Mutating a minibinder against a DUF4398 domain

A protein surface that mixes oily side chains with charged and polar ones poses an awkward chemical problem. Covering the oily groups pays, but any charge buried along with them loses its water and needs a partner in return. The largely helical site on this target, a DUF4398 domain-containing protein from Bacteroidota (possibly just one domain of it), was such a surface.

Target sequence: MRPTILTLLFFSVTFVVKAQSSNCNMSVTYSEMAFETYKKAYKTSDQDEMTVLLKKAVEESEQASAYALICNCQIAKNYALNAVTFGKKATKESDISEAKKLSKQAMNMSLDVMTATPNCKQ

Starting binder, 89 residues: NPYELDPDEDGLQLVIRAVRESPDTVSLVIRARIDKDPVRVKRLTVSLANFVEWITTLPERLSGYAQEVKRGRADDGRELLVVAWREPQ

Predicted complex (target, then binder):
């Protein structure tokens, strides 16, 4: 007559995996956005367009770093800040070929943010 | 082989090899390459919970990428999952 005990056991089975905070997921999201924006900057031949894209990508990388900090993911934060550094240097670079090299380095750092977050621990 | 990095392919290639270490942990080898840049490798041991959340939400963040998934066993019998994403050409 006591099916209530079995029902309580099923409640513990219905909770979903919640080991990762939404802030770590937001860091991945902004880093993926930055990756794509740096890639567009890398591919364009229009320096005015490149500057606009680089400034946008830097803002996205800054957001990725802020969310990584909030979720206590130091490694992801550091990769995102490296992407900011490369992106800001690329924005200041007058040689389009050098700006593209810096944008590619920022792409690689953005990828490192996306792949570091499974290991984020408190 | 969709589960190996193709040296002739451009764009992002991401290959994740996951071995179930215990009921609660997964060992990851993440291999990634952009264009012809050097391959980036990360080796992580993570909670099963973190892995499942990361691997199930990652496809939405890699919008438009082709995905291949394989389940199997490692040489020592441990559960194996291999996931690959490739930027469309």
């Amino acid at each position: 007559m006591r099916p209530t005990i079995l029902t309580l056991l099923f409640f513990s089975v219905t909770f979903v995996v919640k080991a990762q905070s939404s802030n770590c997921n937001m860091s991945v999201t902004y880093s993926e956005m930055a990756f794509e924006t740096y890639k567009k900057a890398y591919k364009t031949s229009d320096q005015d367009e490149m500057t606009v894209l680089l400034k946008k990508a830097v803002e996205e990388s800054e957001q990725a770093s802020a969310y990584a900090l909030i979720c206590n993911c130091q490694i992801a934060k550091n990769y995102a800040l490296n992407a900011v550094t490369f992106g800001k240097k690329a924005t200041k670079e007058s040689d389009i070929s050098e700006a593209k090299k810096l944008s590619k380095q920022a792409m690689n750092m953005s990828l490192d943010v996306m792949t570091a977050t499974p290991n984020c621990k408190q | 082989n969709p589960y190996e990095l193709d040296p002739d392919e451009d764009g992002l290639q991401l290959v994740i090899r996951a071995v179930r270490e215990s009921p609660d942990t997964v060992s990851l080898v993440i291999r990634a390459r952009i264009d012809k840049d050097p391959v980036r490798v990360k080796r992580l041991t993570v909670s099963l919970a973190n892995f499942v959340e990361w691997i199930t939400t990652l496809p939405e963040r890699l919008s438009g990428y082709a995905q291949e998934v394989k389940r199997g066993r490692a040489d020592d019998g441990r559960e194996l999952l291999v996931v690959a994403w490739r930027e469309p050409q």

All structures and binding effects here came from a prediction model, so they are presumably reasonable guesses, but none was measured. Each mutant was made from the best design so far and compared with it.

The first mutant, I34L in binder strand 2, left the modelled interaction about the same. I34 had rested against the target's F35, K104, M107, N108 and L111. Leucine, the same size but branched farther from the backbone, kept F35, K104 and M107, which apparently sufficed. The mutation was not kept.

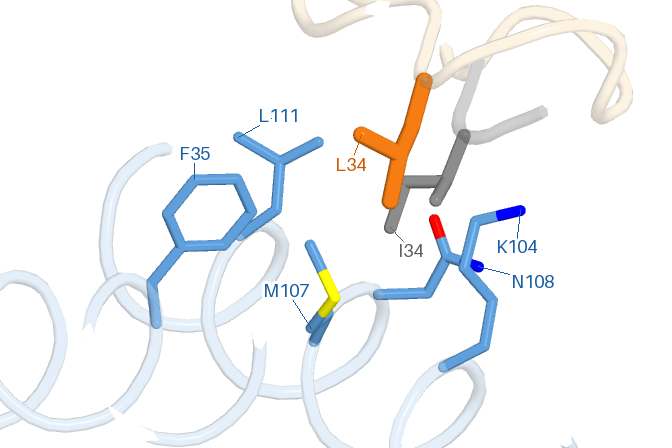
I34L beside target F35, K104, M107, N108 and L111, with the old side chain gray, the new one orange and target residues blue. Dashes in these pictures mark polar contacts in a single prediction; the text counts only contacts that most of the models share.

A32T, on the same strand, was computed to be unfavorable. Both alanine and threonine touched target L111. Elsewhere, binder D37 lost its hydrogen bond to target N108 and binder K42 left target A116, while new contacts formed with target K121 and T7. The larger side chain may have nudged the binder, though the contacts gave no clear cause.

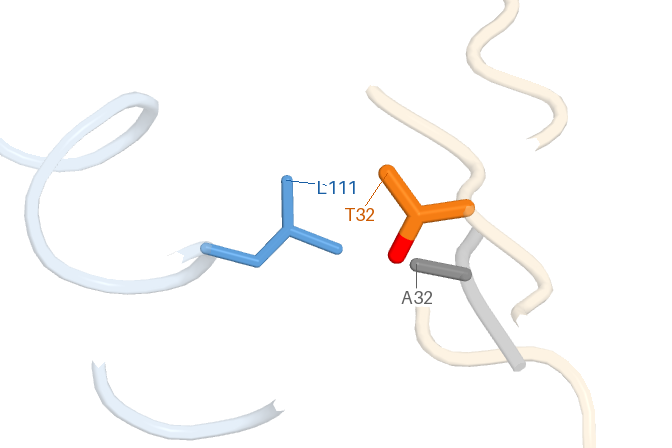
A32T next to target L111.

With W54L in binder helix 1, the modelled interaction got much weaker, and no reliable pose emerged. The tryptophan had lain against target P118 and hydrogen-bonded to the backbone of target M114. Leucine has neither a broad ring to lay on a proline nor an NH donor in its side chain, so it probably failed at both jobs.

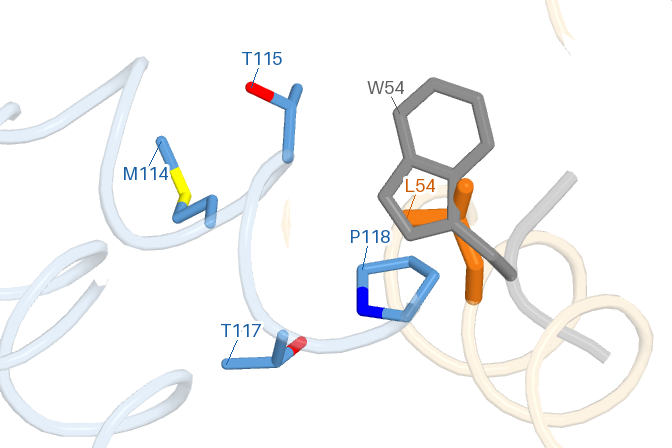
W54L with target M114, T115, T117 and P118.

K42Y in strand 3 was also computed to be highly unfavorable. The lysine had run along target Y79, T115 and A116, forming a salt bridge with D112 and a hydrogen bond to T115. The model could not place the mutant with confidence, plausibly because a rigid, neutral ring cannot replace a flexible chain with a positive tip.

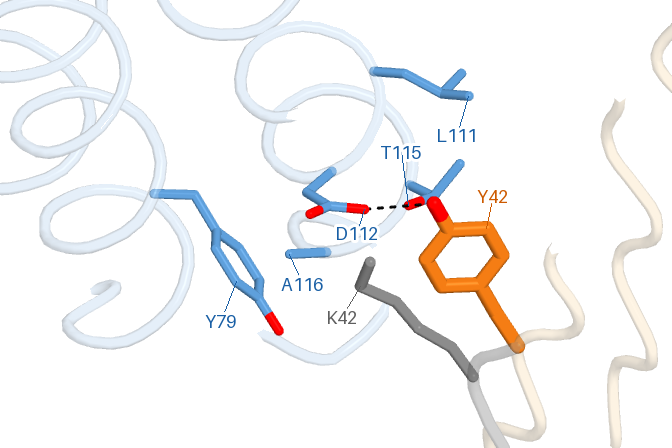
K42Y among target Y79, L111, D112, T115 and A116.

Combining I34W, K42H and W54V made the modelled interaction far weaker, again without a dependable pose. Histidine is short and mostly neutral, valine lacks the ring and donor of W54, and tryptophan might have crowded the space around target F35 and M107. The blame could not be divided, although the result agreed with the single mutants at 42 and 54.

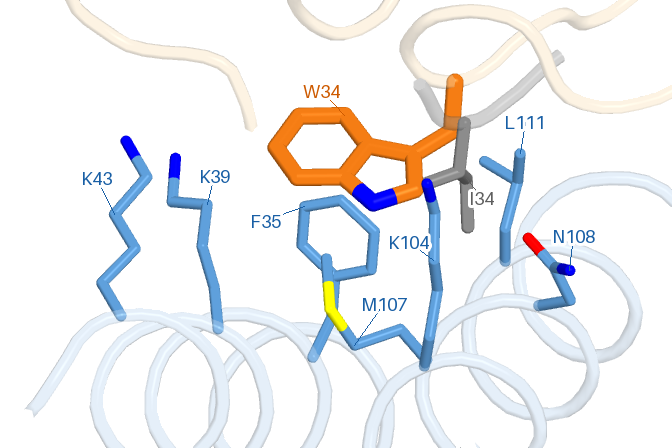
I34W with target F35, K39, K43, K104, M107, N108 and L111.

The modelled interaction got weaker with E87Q, in a binder loop. The glutamate's salt bridge to target K39 became a neutral hydrogen bond. Since the two side chains have nearly the same shape, the negative charge was probably what mattered.

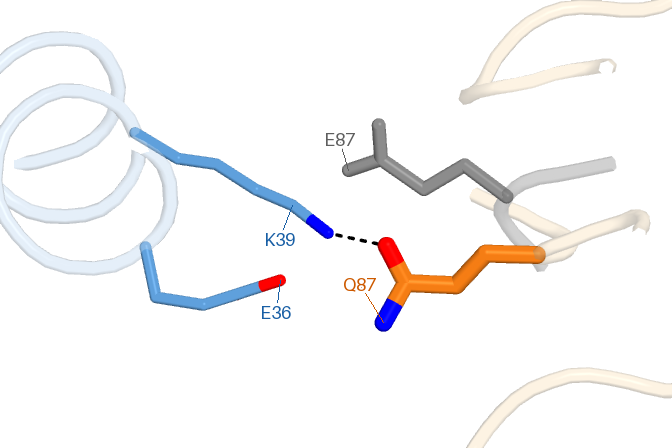
E87Q near target E36 and K39.

D37P, Y65W and E87M, all in binder loops, were together computed to be very unfavorable, and the binding pose became uncertain. D37 had paired with target K104 and hydrogen-bonded to N108, Y65 had hydrogen-bonded to target E36, and E87 had paired with K39. Removing both acids and the hydroxyl at once may have stripped too much polar support, and proline could also have distorted its loop.

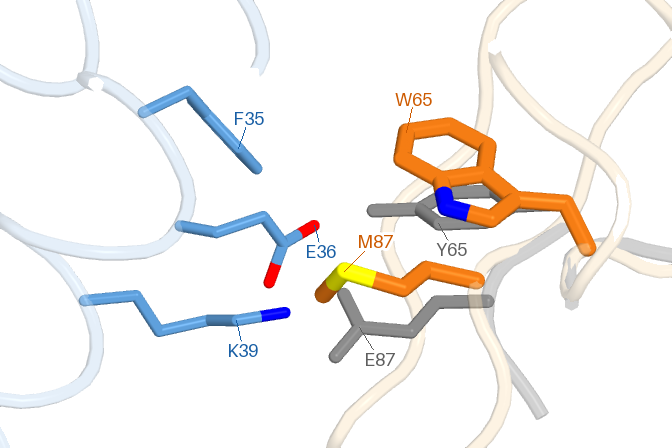
E87M and Y65W laid onto the earlier design's pose, with target F35, E36 and K39.

L44M in strand 3 made the modelled interaction stronger. Methionine touched the same target loop residues as leucine, P118 and N119, so no new partner explained the gain. An unbranched, flexible chain may simply have fitted them better. This became the best design so far.

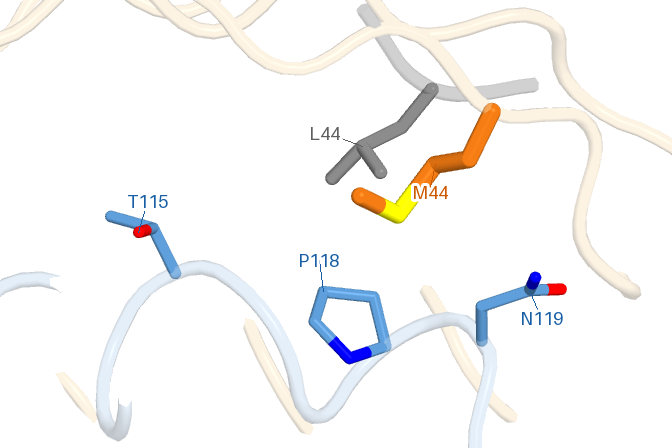
L44M beside target T115, P118 and N119.

E53H in helix 1 was computed to be roughly neutral and was not kept. In the L44M design, the glutamate had touched target Q20 and hydrogen-bonded to S22 and N25. Histidine held only N25, hydrogen bond included, suggesting that a negative charge was dispensable among these uncharged partners.

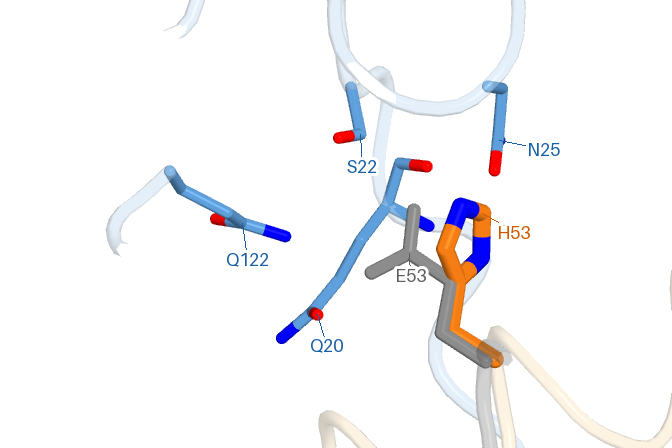
E53H with target Q20, S22, N25 and Q122.

V29E, M44Y and E53Q together hardly changed the modelled interaction. Binder position 29, in strand 2, had no consistent target contact either way. Y44 kept target P118 and N119 and added A116, whereas Q53 gave up the hydrogen bonds and only grazed N25 and its surroundings. Gains and losses may have cancelled, and none of these mutations was carried forward.

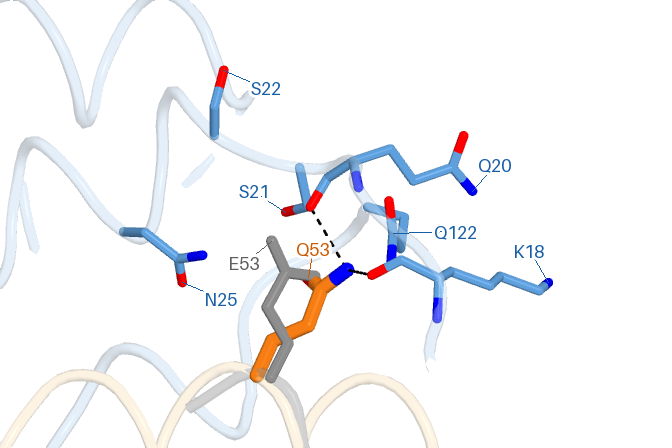
E53Q among target K18, Q20, S21, S22, N25 and Q122.

T57L in helix 1 was computed to be favorable. Threonine had hydrogen-bonded to target N25, while leucine lay against both N25 and V28. Covering a valine with an oily side chain was probably worth more than a hydrogen bond that water could also supply. Binder E87 also gained a salt bridge to target K43, though binder E79 lost touch with target F11. The best design so far now carried L44M and T57L.

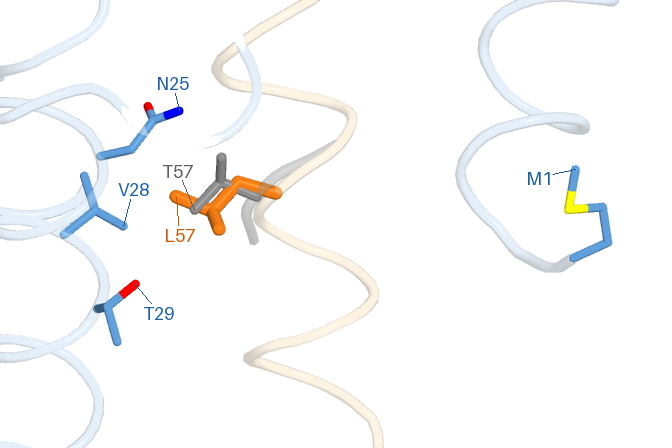
T57L with target M1, N25, V28 and T29.

Repeating I34L on this background again left the modelled interaction essentially unchanged. As before, leucine kept target F35, K104 and M107 and let go of N108 and L111. The two isomers seemed interchangeable here, and isoleucine stayed.

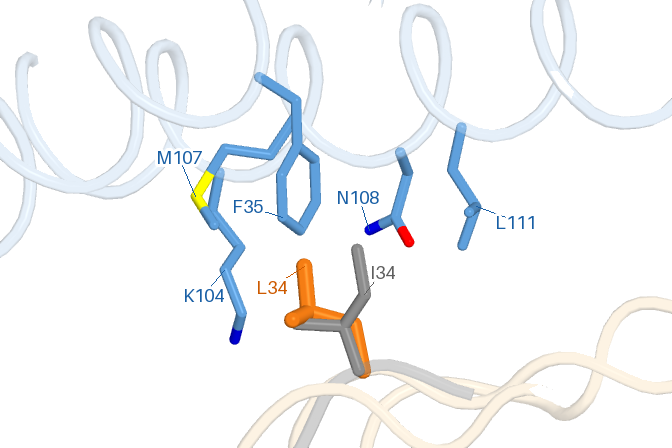
I34L in the design carrying L44M and T57L, with target F35, K104, M107, N108 and L111.

The modelled interaction got much weaker with L14I, L48S and F51Y. In strand 1, L14 had only brushed target T115, and I14 settled against L111. In helix 1, position 48 had no stable contact before or after, but Y51 lost the contact that F51 had made with target F11. The whole binder shifted, with its L28, A32 and I34 coming off target P118, L111 and F35, respectively. The added hydroxyls may have disturbed the helix's hydrophobic packing, but no single mutation was isolated.

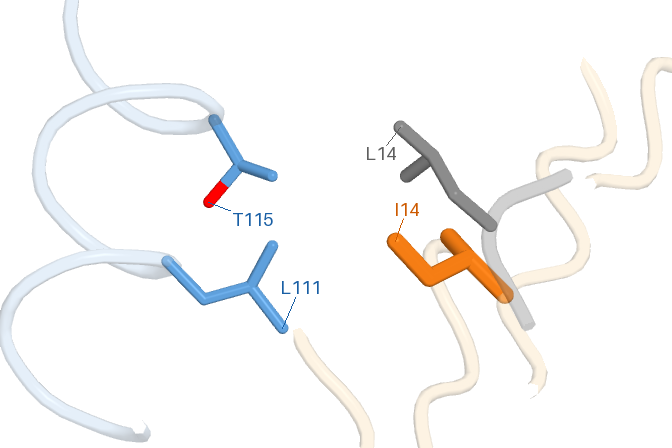
L14I near target L111 and T115.

A32T, I34L and P59T in combination made the modelled interaction stronger. T32 still touched target L111, and L34 met F35, K104, M107 and N108. In helix 1, T59 reached target P3, where the proline had made no lasting contact. Binder T56, V52 and R20 also engaged target T4, L8 and the backbone of F11, respectively, although the salt bridge to K43 disappeared.

Replacing proline restores a backbone NH and may have let the helix settle against the target's N-terminal segment. That is tempting, since A32T had been unfavorable on the starting design and I34L neutral twice, but P59T was never tried alone. All three mutations entered the best design so far.

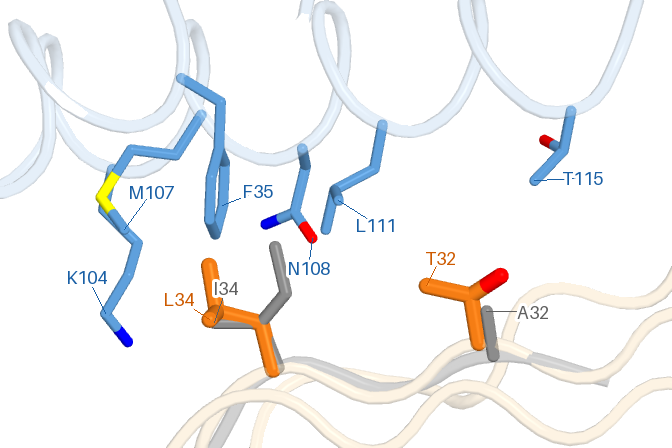
I34L and A32T with target F35, K104, M107, N108, L111 and T115.

E79R in strand 5 made no appreciable difference to the modelled interaction and was dropped. The glutamate had touched target F11 and hydrogen-bonded to S12, while arginine found no regular partner. Those contacts evidently contributed little.

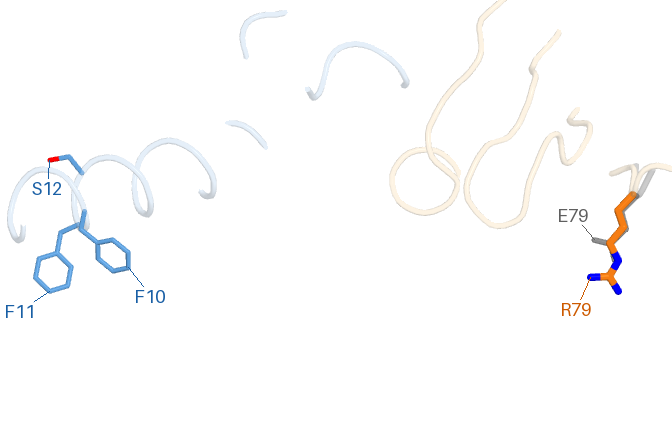
E79R near target F10, F11 and S12.

L81V, also in strand 5, was computed to be about neutral and was not adopted. The smaller valine still reached target F10 and F11. Binder T56 and T59 lost their contacts with target T4 and P3 at no evident cost, a reason not to credit those contacts too heavily for the earlier gain.

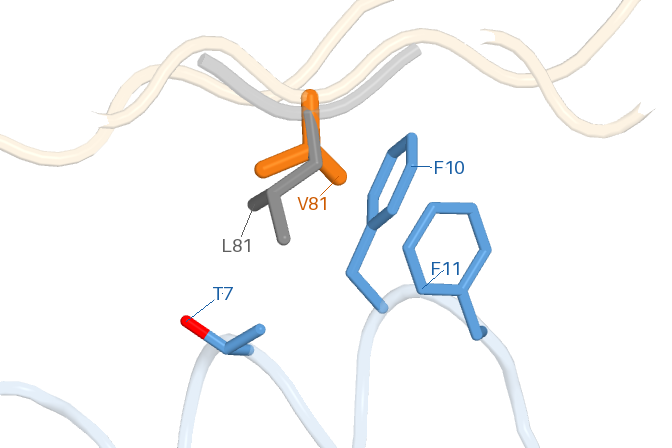
L81V with target T7, F10 and F11.

With I30V in strand 2, the modelled interaction stayed about level. Valine kept the contact with target T115, so isoleucine's extra carbon seemed unnecessary, even though binder L28 slipped off target P118. This mutation was not kept either.

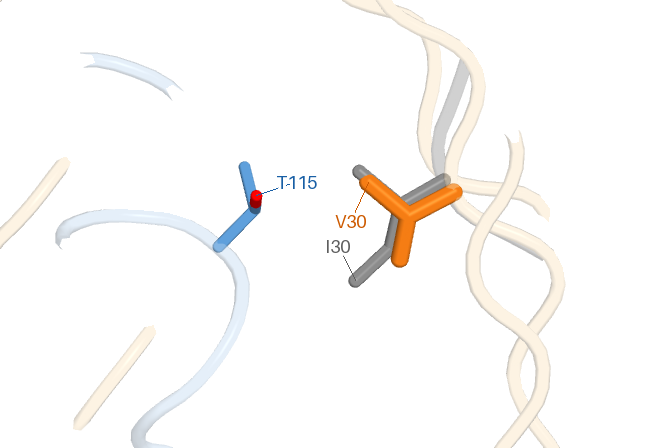
I30V beside target T115.

The best design overall carried A32T, I34L, L44M, T57L and P59T. Its modelled interaction was much stronger than that of the starting binder, and its interface was predicted with confidence.

Final sequence: NPYELDPDEDGLQLVIRAVRESPDTVSLVIRTRLDKDPVRVKRMTVSLANFVEWITLLTERLSGYAQEVKRGRADDGRELLVVAWREPQ

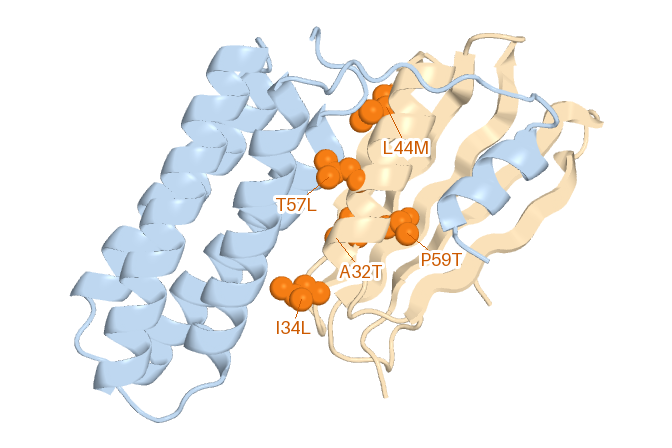
The final complex, with the target pale blue, the binder pale orange and side chains that differ from the start as orange spheres.

For this target, the predictions favored two binder anchors above all: tryptophan at 54, reaching target P118 and the M114 backbone, and lysine at 42, pairing with target D112. They also favored an acid at 87 opposite target K39. Binder D37 and Y65, facing target K104 and E36, looked worth preserving, though they were only changed as part of a group.

Around those anchors, the predictions favored medium-sized hydrophobic side chains: methionine at 44 against target P118 and N119, leucine at 57 against V28, and leucine or isoleucine at 34 against F35 and M107. Threonines at 32 and 59 were favorable only as part of a combination, while binder positions 30, 53, 79 and 81 tolerated the substitutions tried. The changes to avoid, by these predictions, were shrinking W54, putting a ring in place of K42, neutralizing E87 and, less certainly, making binder positions 48 and 51 more polar near target F11.